# Designing a minibinder for a DUF3574 domain-containing protein from Cyanophyceae

Target sequence: MTPVDIKRLVQAQSSSTSTVSGQEDIIVKEELYFGLSKPGGKIVSELEWQQFLNNVITPRFREGFTVMNANGQYLSRNGKLIRENTKLVILIYQKHSHKNVQIQEAIAKYKQMFQQESVLRVTSNVKLSF

Starting binder: SYTFTKNIPISEFSEEELLEIFQEYYDLIDEDDEDISDAATNMIVDLVFQDTALAGKIMQKLAKNKKYRKKIIELVEILVESNPELKEELKIN

Folding the sequences together gives this model.
């Protein structure tokens, strides 16, 4: 694996994200799609999900978050339709608050605990109104 | 914007290959583009949680090079603050 290959891979993984505007008061919304399928036809149970939520997500995002049940659908590389139950976690935080590492820690722990290859992370800038 | 957090399987690489991989990710952390820097950081964090002992060993070796030492210590301190159970395996001498 050459240095050019690694840089291209990392840049390809990040190139579909929009560049951050650079404004200091940017509010970020993160949408994390945690798939509930495990290898071998197994699933992440509701008990397992609640343990992950309580032990991993809550301590890192004490300011709050939203969890929604969702159903994902996509075509695999061989064109087969894949459907997967998903937990969507929505986080809102101020940009430059150093939340990126905490979010990646949660994602990495999820992938390790439940043998996941990936977690979809969608990032957007938003405005808050109360 | 969006990202997929795909695993790079740490178990498929020799220690020499991992040293090169970690070196290149730490080079990318120094990029001015925050998206590139964050992506590189995310890849290192992913590898740490795949095999903390091995990642710690590799980062300890890489930290002998002054070019990388400060960034390694900074990231390790952040990780250990949030994950105290990792302290021994991630210790940088």
């Amino acid at each position: 694996m050459t240095p050019v290959d690694i840089k291209r891979l990392v840049q390809a993984q990040s190139s579909s994200t929009s560049t951050v505007s650079g404004q200091e008061d940017i509010i970020v919304k993160e949408e994390l799609y945690f798939g509930l399928s495990k290898p071998g036809g197994k699933i992440v149970s509701e008990l397992e999900w609640q343990q992950f939520l309580n032990n991993v997500i809550t301590p890192r995002f004490r300011e709050g978050f939203t969890v929604m049940n969702a159903n994902g659908q996509y075509l695999s590389r061989n064109g087969k339709l894949i459907r997967e139950n998903t937990k969507l976690v929505i986080l809102i935080y101020q940009k430059h608050s150093h939340k990126n590492v905490q979010i990646q820690e949660a994602i990495a722990k999820y992938k390790q605990m439940f043998q996941q290859e990936s977690v979809l992370r969608v990032t957007s800038n938003v405005k808050l109104s109360f | 914007s969006y990202t997929f957090t795909k695993n790079i399987p740490i178990s498929e690489f020799s220690e020499e290959e991992l040293l090169e991989i970690f070196q290149e990710y730490y080079d990318l952390i120094d990029e001015d583009d925050e998206d590139i820097s964050d992506a590189a950081t995310n890849m290192i964090v992913d590898l740490v949680f795949q095999d903390t002992a091995l990642a710690g060993k590799i980062m300890q070796k890489l930290a002998k090079n002054k070019k990388y030492r400060k960034k390694i210590i900074e990231l390790v301190e952040i990780l250990v603050e949030s994950n105290p159970e990792l302290k021994e395996e991630l210790k940088i001498n």

Every structure and outcome here is a prediction, with no measured affinity behind it.

## Round 1: phenylalanine 49 to valine, serine 82 to aspartate

Problem: With the starting binder as the reference, what do these replacements in its second and fourth helices do?

Solution: Computed binding goes up, and the variant becomes the reference. Phe49 lay against the target's Glu105, Ala108 and Lys109; the smaller valine keeps the last two and trades Glu105 for Gln112. Ser82 only grazed the target, whereas aspartate hydrogen-bonds to its His98, though close to the like-charged Glu105. Either replacement could explain the gain.

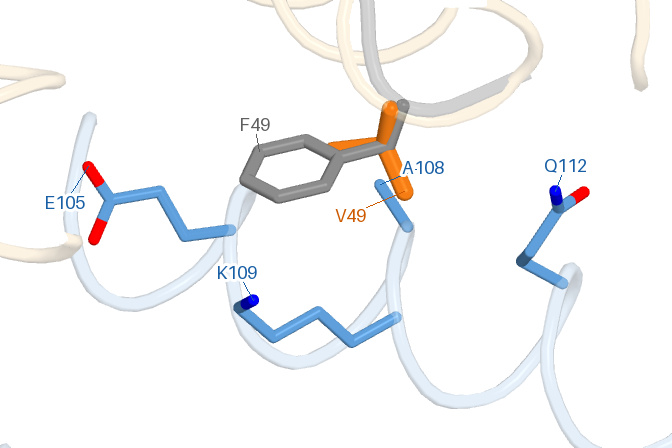
Phenylalanine 49 to valine beside target Glu105, Ala108, Lys109 and Gln112, with the old side chain gray, the new one orange and the target blue. In every panel, a dashed line is a polar contact in that particular model; the text counts only contacts that most of the models share.

## Round 2: tyrosine 25 to leucine, leucine 28 to phenylalanine

Problem: How does the binder's first helix take this pair?

Solution: The pair raises computed binding and is carried forward. Neither old residue held a steady contact in the reference. Now Leu25 meets the target's Ile6, and Phe28 covers its Ile6, Lys7 and Val10. Burying this largely hydrophobic helix face is a plausible source of the gain.

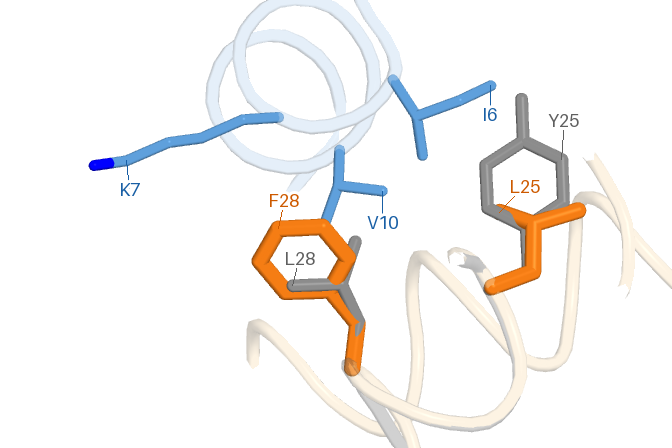
Tyrosine 25 to leucine and leucine 28 to phenylalanine near target Ile6, Lys7 and Val10, with the old binder overlaid on the new pose.

## Round 3: isoleucine 36 to tryptophan, asparagine 42 to alanine

Problem: What if the second helix gains one large side chain and one small one?

Solution: Computed binding drops sharply, so the reference stays. Tryptophan touches the target's Val10 and Gln11, as isoleucine did, but alanine cannot keep Asn42's hydrogen bond to target Asn100. The lost bond or the added bulk may be responsible.

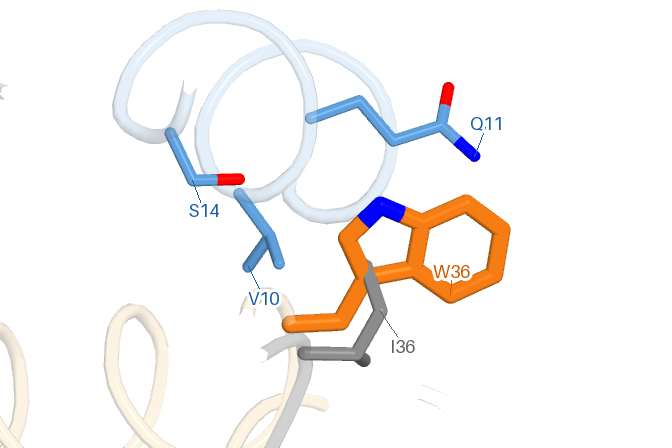
Isoleucine 36 to tryptophan beside target Val10, Gln11 and Ser14.

## Round 4: isoleucine 36 to methionine, glutamate 81 to asparagine

Problem: Do these replacements in the second and fourth helices matter?

Solution: Computed binding holds about level, and the reference is unchanged. Flexible, hydrophobic methionine preserves the contacts with the target's Val10 and Gln11. Glu81 merely brushed target His98, so little seems lost when asparagine makes no steady contact.

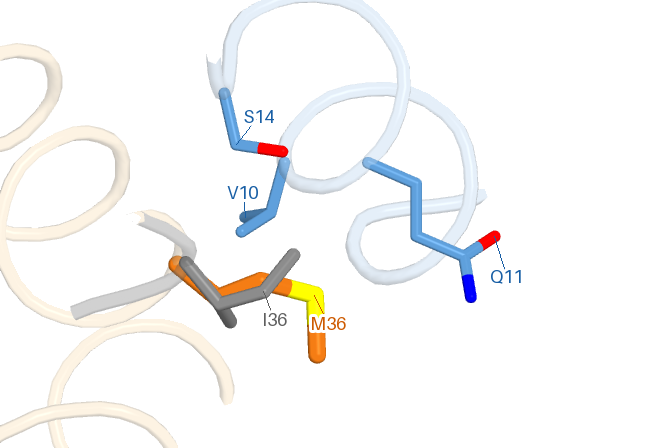
Isoleucine 36 to methionine beside target Val10, Gln11 and Ser14.

## Round 5: aspartate 46 to leucine, leucine 79 to glutamine

Problem: What happens when the second helix loses a charge and the fourth gains an amide?

Solution: Computed binding falls steeply, and both replacements are dropped. Asp46 had a hydrogen bond to the target's Gln104 and a salt bridge to its Lys111, neither possible for leucine. Leu79 rested on target Glu105. The variant has no reliable pose, so its own contacts are unknown.

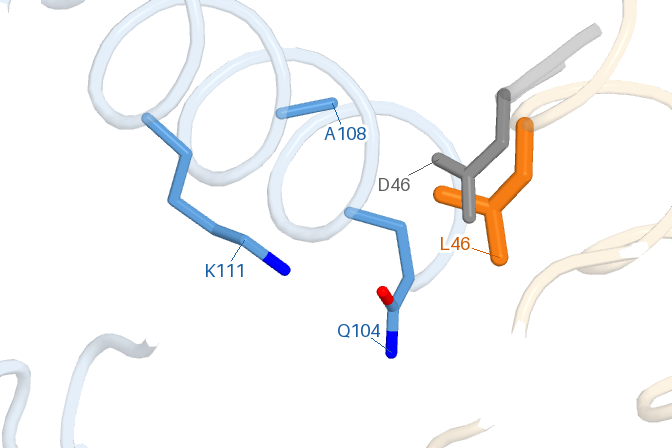
Aspartate 46 to leucine near target Gln104, Ala108 and Lys111.

## Round 6: glutamate 24 to serine, asparagine 83 to histidine, glutamate 85 to aspartate

Problem: How do these replacements, in the first helix, a late loop and the fifth helix, fare together?

Solution: They send computed binding far down and are discarded. Asn83 hydrogen-bonded to the target's Arg60, Glu105 and Lys109, its amide serving as both donor and acceptor; histidine keeps only Arg60. Ser24 loses glutamate's bond to target Thr2, and Asp85 gives up a faint contact with Lys109. The thinner polar network probably accounts for the loss.

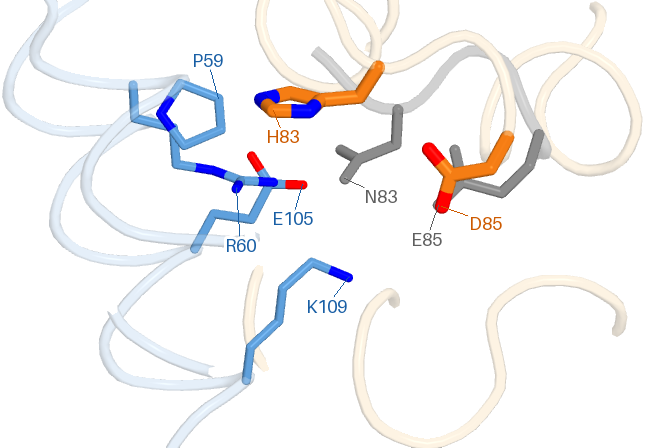
Asparagine 83 to histidine and glutamate 85 to aspartate near target Pro59, Arg60, Glu105 and Lys109.

## Round 7: glutamate 34 to tryptophan, isoleucine 78 to phenylalanine

Problem: What do aromatic rings do in the second and fourth helices?

Solution: Computed binding goes down a long way, leaving the reference in place. Glu34 formed a salt bridge with the target's Lys95, and Ile78 sat against its His98 and Val101. The rings may be too bulky, but without a dependable pose that remains a guess.

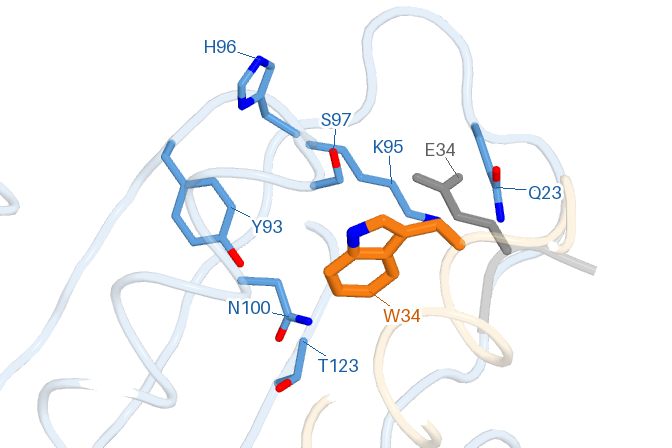
Glutamate 34 to tryptophan among target residues including Tyr93, Lys95, His96 and Ser97.

## Round 8: lysine 6 to valine, isoleucine 8 to arginine, aspartate 38 to asparagine

Problem: Where do two replacements in the first loop and one in the second helix lead?

Solution: Computed binding declines, and none is kept. Position 6 loses its backbone hydrogen bond to the target's Gln13, and charged Arg8 only skims the Leu9 that isoleucine packed against. Nearby, binder Thr5 loses backbone bonds. A disturbed loop seems to outweigh Asn38's closer contact with target Asn100.

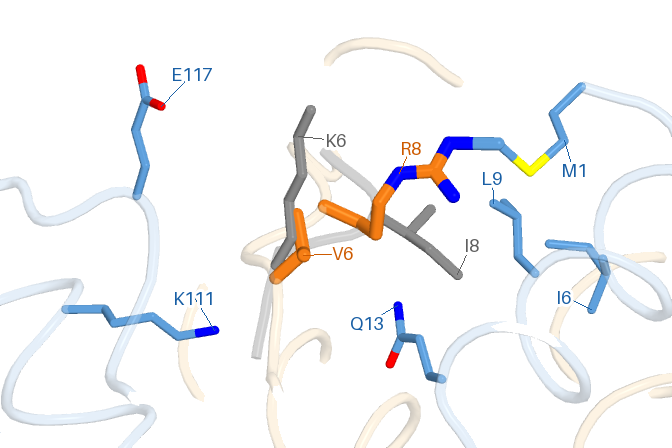
Lysine 6 to valine and isoleucine 8 to arginine near target residues including Leu9, Gln13 and Lys111.

## Round 9: tyrosine 2 to histidine, aspartate 35 to leucine

Problem: What comes of editing the opening strand and the second helix together?

Solution: A large fall in computed binding rules this pair out. Histidine still meets the target's Leu120 and Val122, though its smaller, more polar ring may cover them less well. Leu35 exchanges aspartate's contact with target Ser15 for Ser14, Ser18 and Thr19, polar company for a hydrophobic side chain.

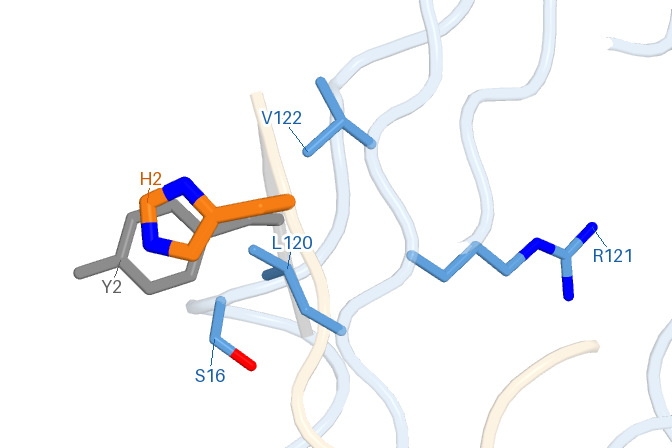
Tyrosine 2 to histidine near target Ser16, Leu120, Arg121 and Val122.

## Round 10: asparagine 83 to leucine, glutamate 85 to serine

Problem: How do the late loop and fifth helix respond to this pair?

Solution: Computed binding is much lower, and the reference stands. Leucine touches the target's Arg60 and Glu105 but cannot supply Asn83's hydrogen bonds, while Ser85 loses the slight contact with Lys109. This echoes round 6 and points toward Asn83, although position 85 changes both times.

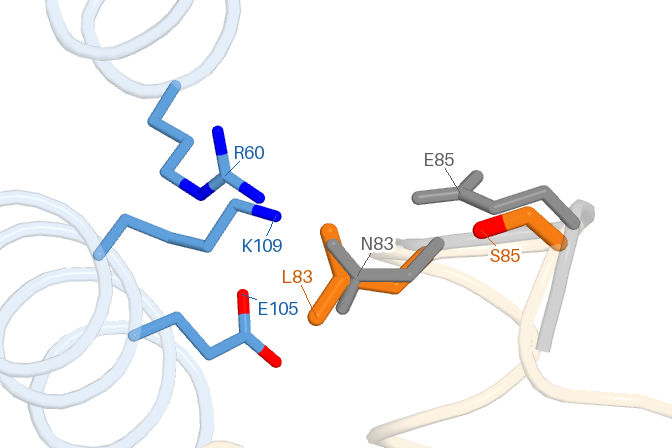
Asparagine 83 to leucine and glutamate 85 to serine near target Arg60, Glu105 and Lys109.

## Round 11: isoleucine 8 to threonine, leucine 79 to arginine

Problem: What if the first loop and fourth helix each take a more polar residue?

Solution: Computed binding plunges, and the variant is set aside. Ile8 lay on the target's Leu9, and Leu79 on its Glu105. Arginine might seem a natural partner for that glutamate, yet no trustworthy pose emerges. As in round 5, removing Leu79 may unsettle the binder's own packing.

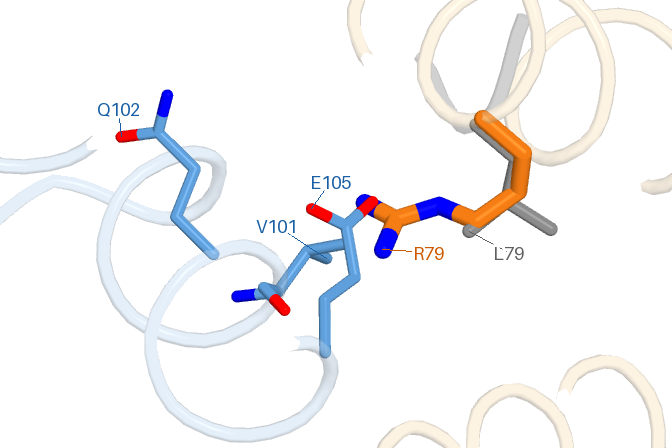
Leucine 79 to arginine near target Val101, Gln102 and Glu105, with the variant overlaid on the earlier pose.

## Round 12: glutamate 20 to phenylalanine, glutamate 34 to lysine, aspartate 35 to serine

Problem: What follows from replacing these acidic residues in the first two helices?

Solution: Computed binding goes down, so the acids stay. Lys34 forfeits the salt bridge to the target's Lys95, as expected for like charges. Phe20 still touches target Thr2, but binder Glu24 lets go of it. Ser35's new hydrogen bond to the backbone of target Ser15 apparently cannot compensate.

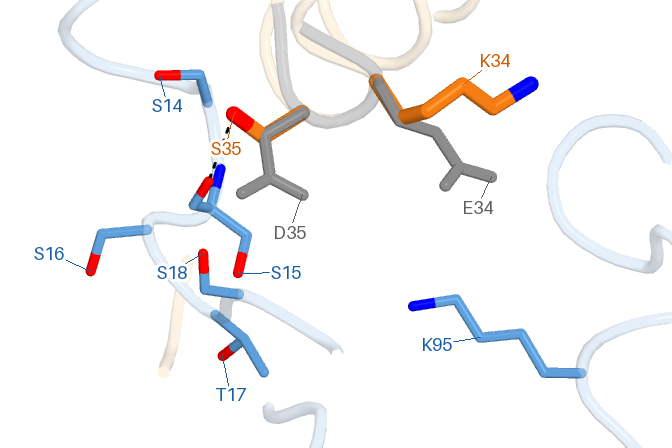
Aspartate 35 to serine and glutamate 34 to lysine near target Ser14 through Ser18 and Lys95.

## Round 13: asparagine 7 to arginine, aspartate 38 to serine

Problem: How do these replacements in the first loop and second helix play out?

Solution: They lower computed binding greatly and are not retained. Asn7 hydrogen-bonded to the target's Lys111. Arginine bonds instead to Gln112 and the Ala108 backbone, bringing positive charge beside that lysine, and binder Asp46 loses its bond to target Gln104. Repulsion is a plausible cause, since position 38 barely reaches target Asn100 either way.

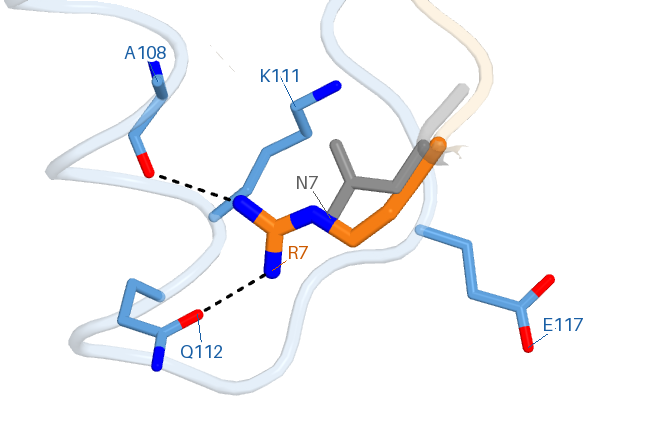
Asparagine 7 to arginine near target Ala108, Lys111, Gln112 and Glu117.

## Round 14: phenylalanine 13 to tyrosine, leucine 19 to phenylalanine

Problem: What is the effect of slightly larger side chains in the first loop and helix?

Solution: Computed binding ends up lower, and the reference holds. Position 13 touches the target's Pro3 with either ring, and position 19 has no steady contact before or after. These contacts do not explain the decline.

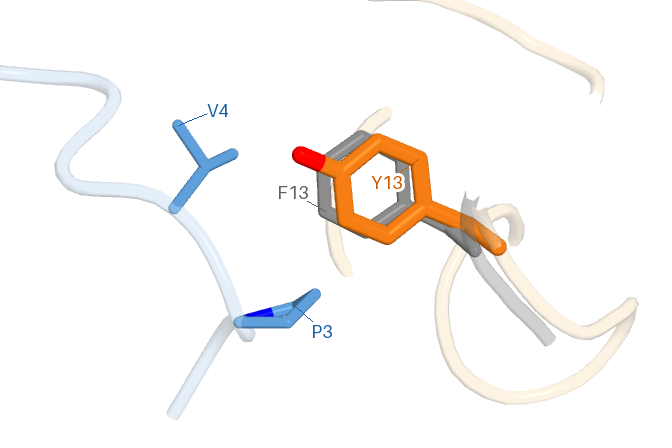
Phenylalanine 13 to tyrosine beside target Pro3 and Val4.

## Round 15: threonine 5 to asparagine, methionine 43 to phenylalanine, isoleucine 78 to glutamine

Problem: What do these replacements in the first loop and the second and fourth helices bring?

Solution: Computed binding rises, making this the new reference. Asn5 keeps threonine's contacts with the target's Ile107 and Lys111 and adds a hydrogen bond to Gln104, while the backbone pairing with Val119 passes to binder Phe4. Phe43 covers target Leu9, Val10 and Gln13, as methionine did. Gln78 retains isoleucine's contacts with target His98 and Val101 and adds a bond to the His98 backbone. Any of these could contribute, and the gain comes despite losing binder Glu34's salt bridge.

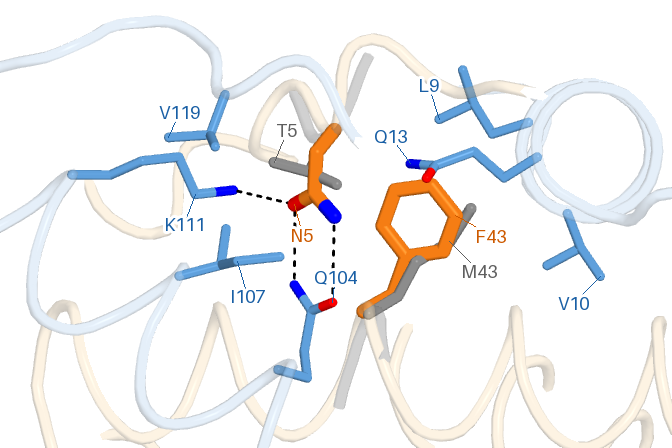
Threonine 5 to asparagine and methionine 43 to phenylalanine near target residues including Leu9, Val10, Gln104 and Lys111.

## Round 16: glutamate 34 to arginine, aspartate 46 to glutamate

Problem: What happens when the second helix reverses one charge and lengthens another side chain?

Solution: Computed binding suffers a large drop, and neither replacement is adopted. Glu46 keeps the salt bridge to the target's Lys111 but misses the hydrogen bond to Gln104, suggesting that length matters as well as charge. Position 34 remains marginal, shifting from target Lys95 toward His96 and Ser97, though its reversed charge may also count.

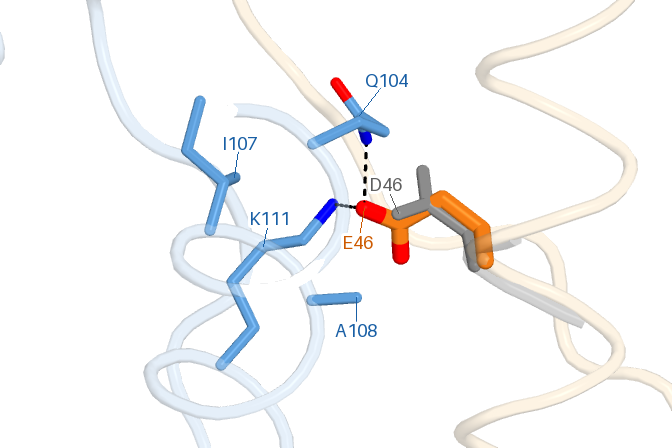
Aspartate 46 to glutamate near target Gln104, Ile107, Ala108 and Lys111.

## Round 17: asparagine 5 to threonine, phenylalanine 28 to leucine

Problem: What if these positions in the first loop and helix return to their starting residues?

Solution: Down goes computed binding, and the reference is retained. Thr5 loses the bond to the target's Gln104 and takes back the Val119 pairing from binder Phe4. Leu28 still touches target Lys7 and Val10 but misses Ile6. Both losses could matter.

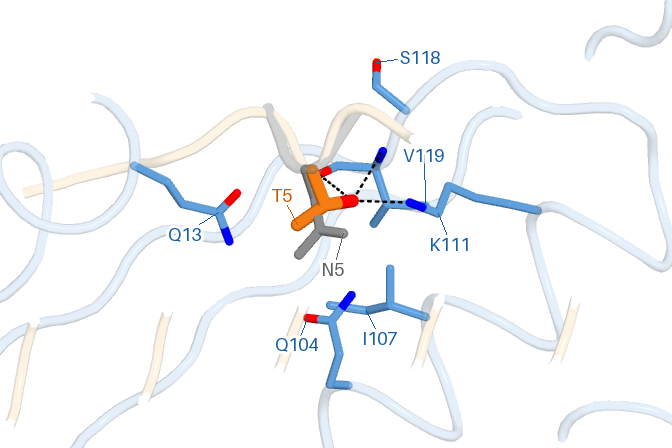
Asparagine 5 to threonine near target residues including Gln104, Ile107, Lys111 and Val119.

## What this target wants from a binder

The best design comes from round 15 and carries the replacements from rounds 1, 2 and 15. Its computed binding is far above the start, with a confidently predicted interface.

Final binder: SYTFNKNIPISEFSEEELLEIFQELYDFIDEDDEDISDAATNFIVDLVVQDTALAGKIMQKLAKNKKYRKKIIELVEQLVEDNPELKEELKIN

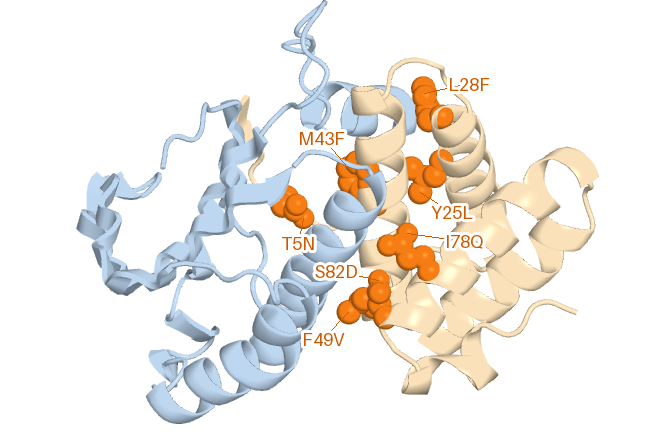
The final complex, with the target pale blue, the binder pale orange and side chains that differ from the start as orange spheres.

The predictions favor an opening strand that pairs with the target's backbone from Val119 to Thr123, with binder Tyr2 covering target Leu120 and Val122. They also favor hydrophobic side chains at binder positions 8, 25, 28, 36 and 43, against the target's Ile6, Leu9 and Val10.

Along the target's other helical face, the preference is for well-placed polar groups: binder Asn5, Asn7 and Asp46 around target Gln104 and Lys111, Asn42 at Asn100, Gln78 at His98, and Asn83 among Arg60, Glu105 and Lys109. Binder Val49 and Leu79 supply packing alongside them.

Because replacements came in groups, individual preferences are inferences. The predictions argue against positive charge beside the target's Lys111, replacing binder Asp46 or Asn83, making position 79 polar, and putting bulky rings at positions 34, 36 or 78.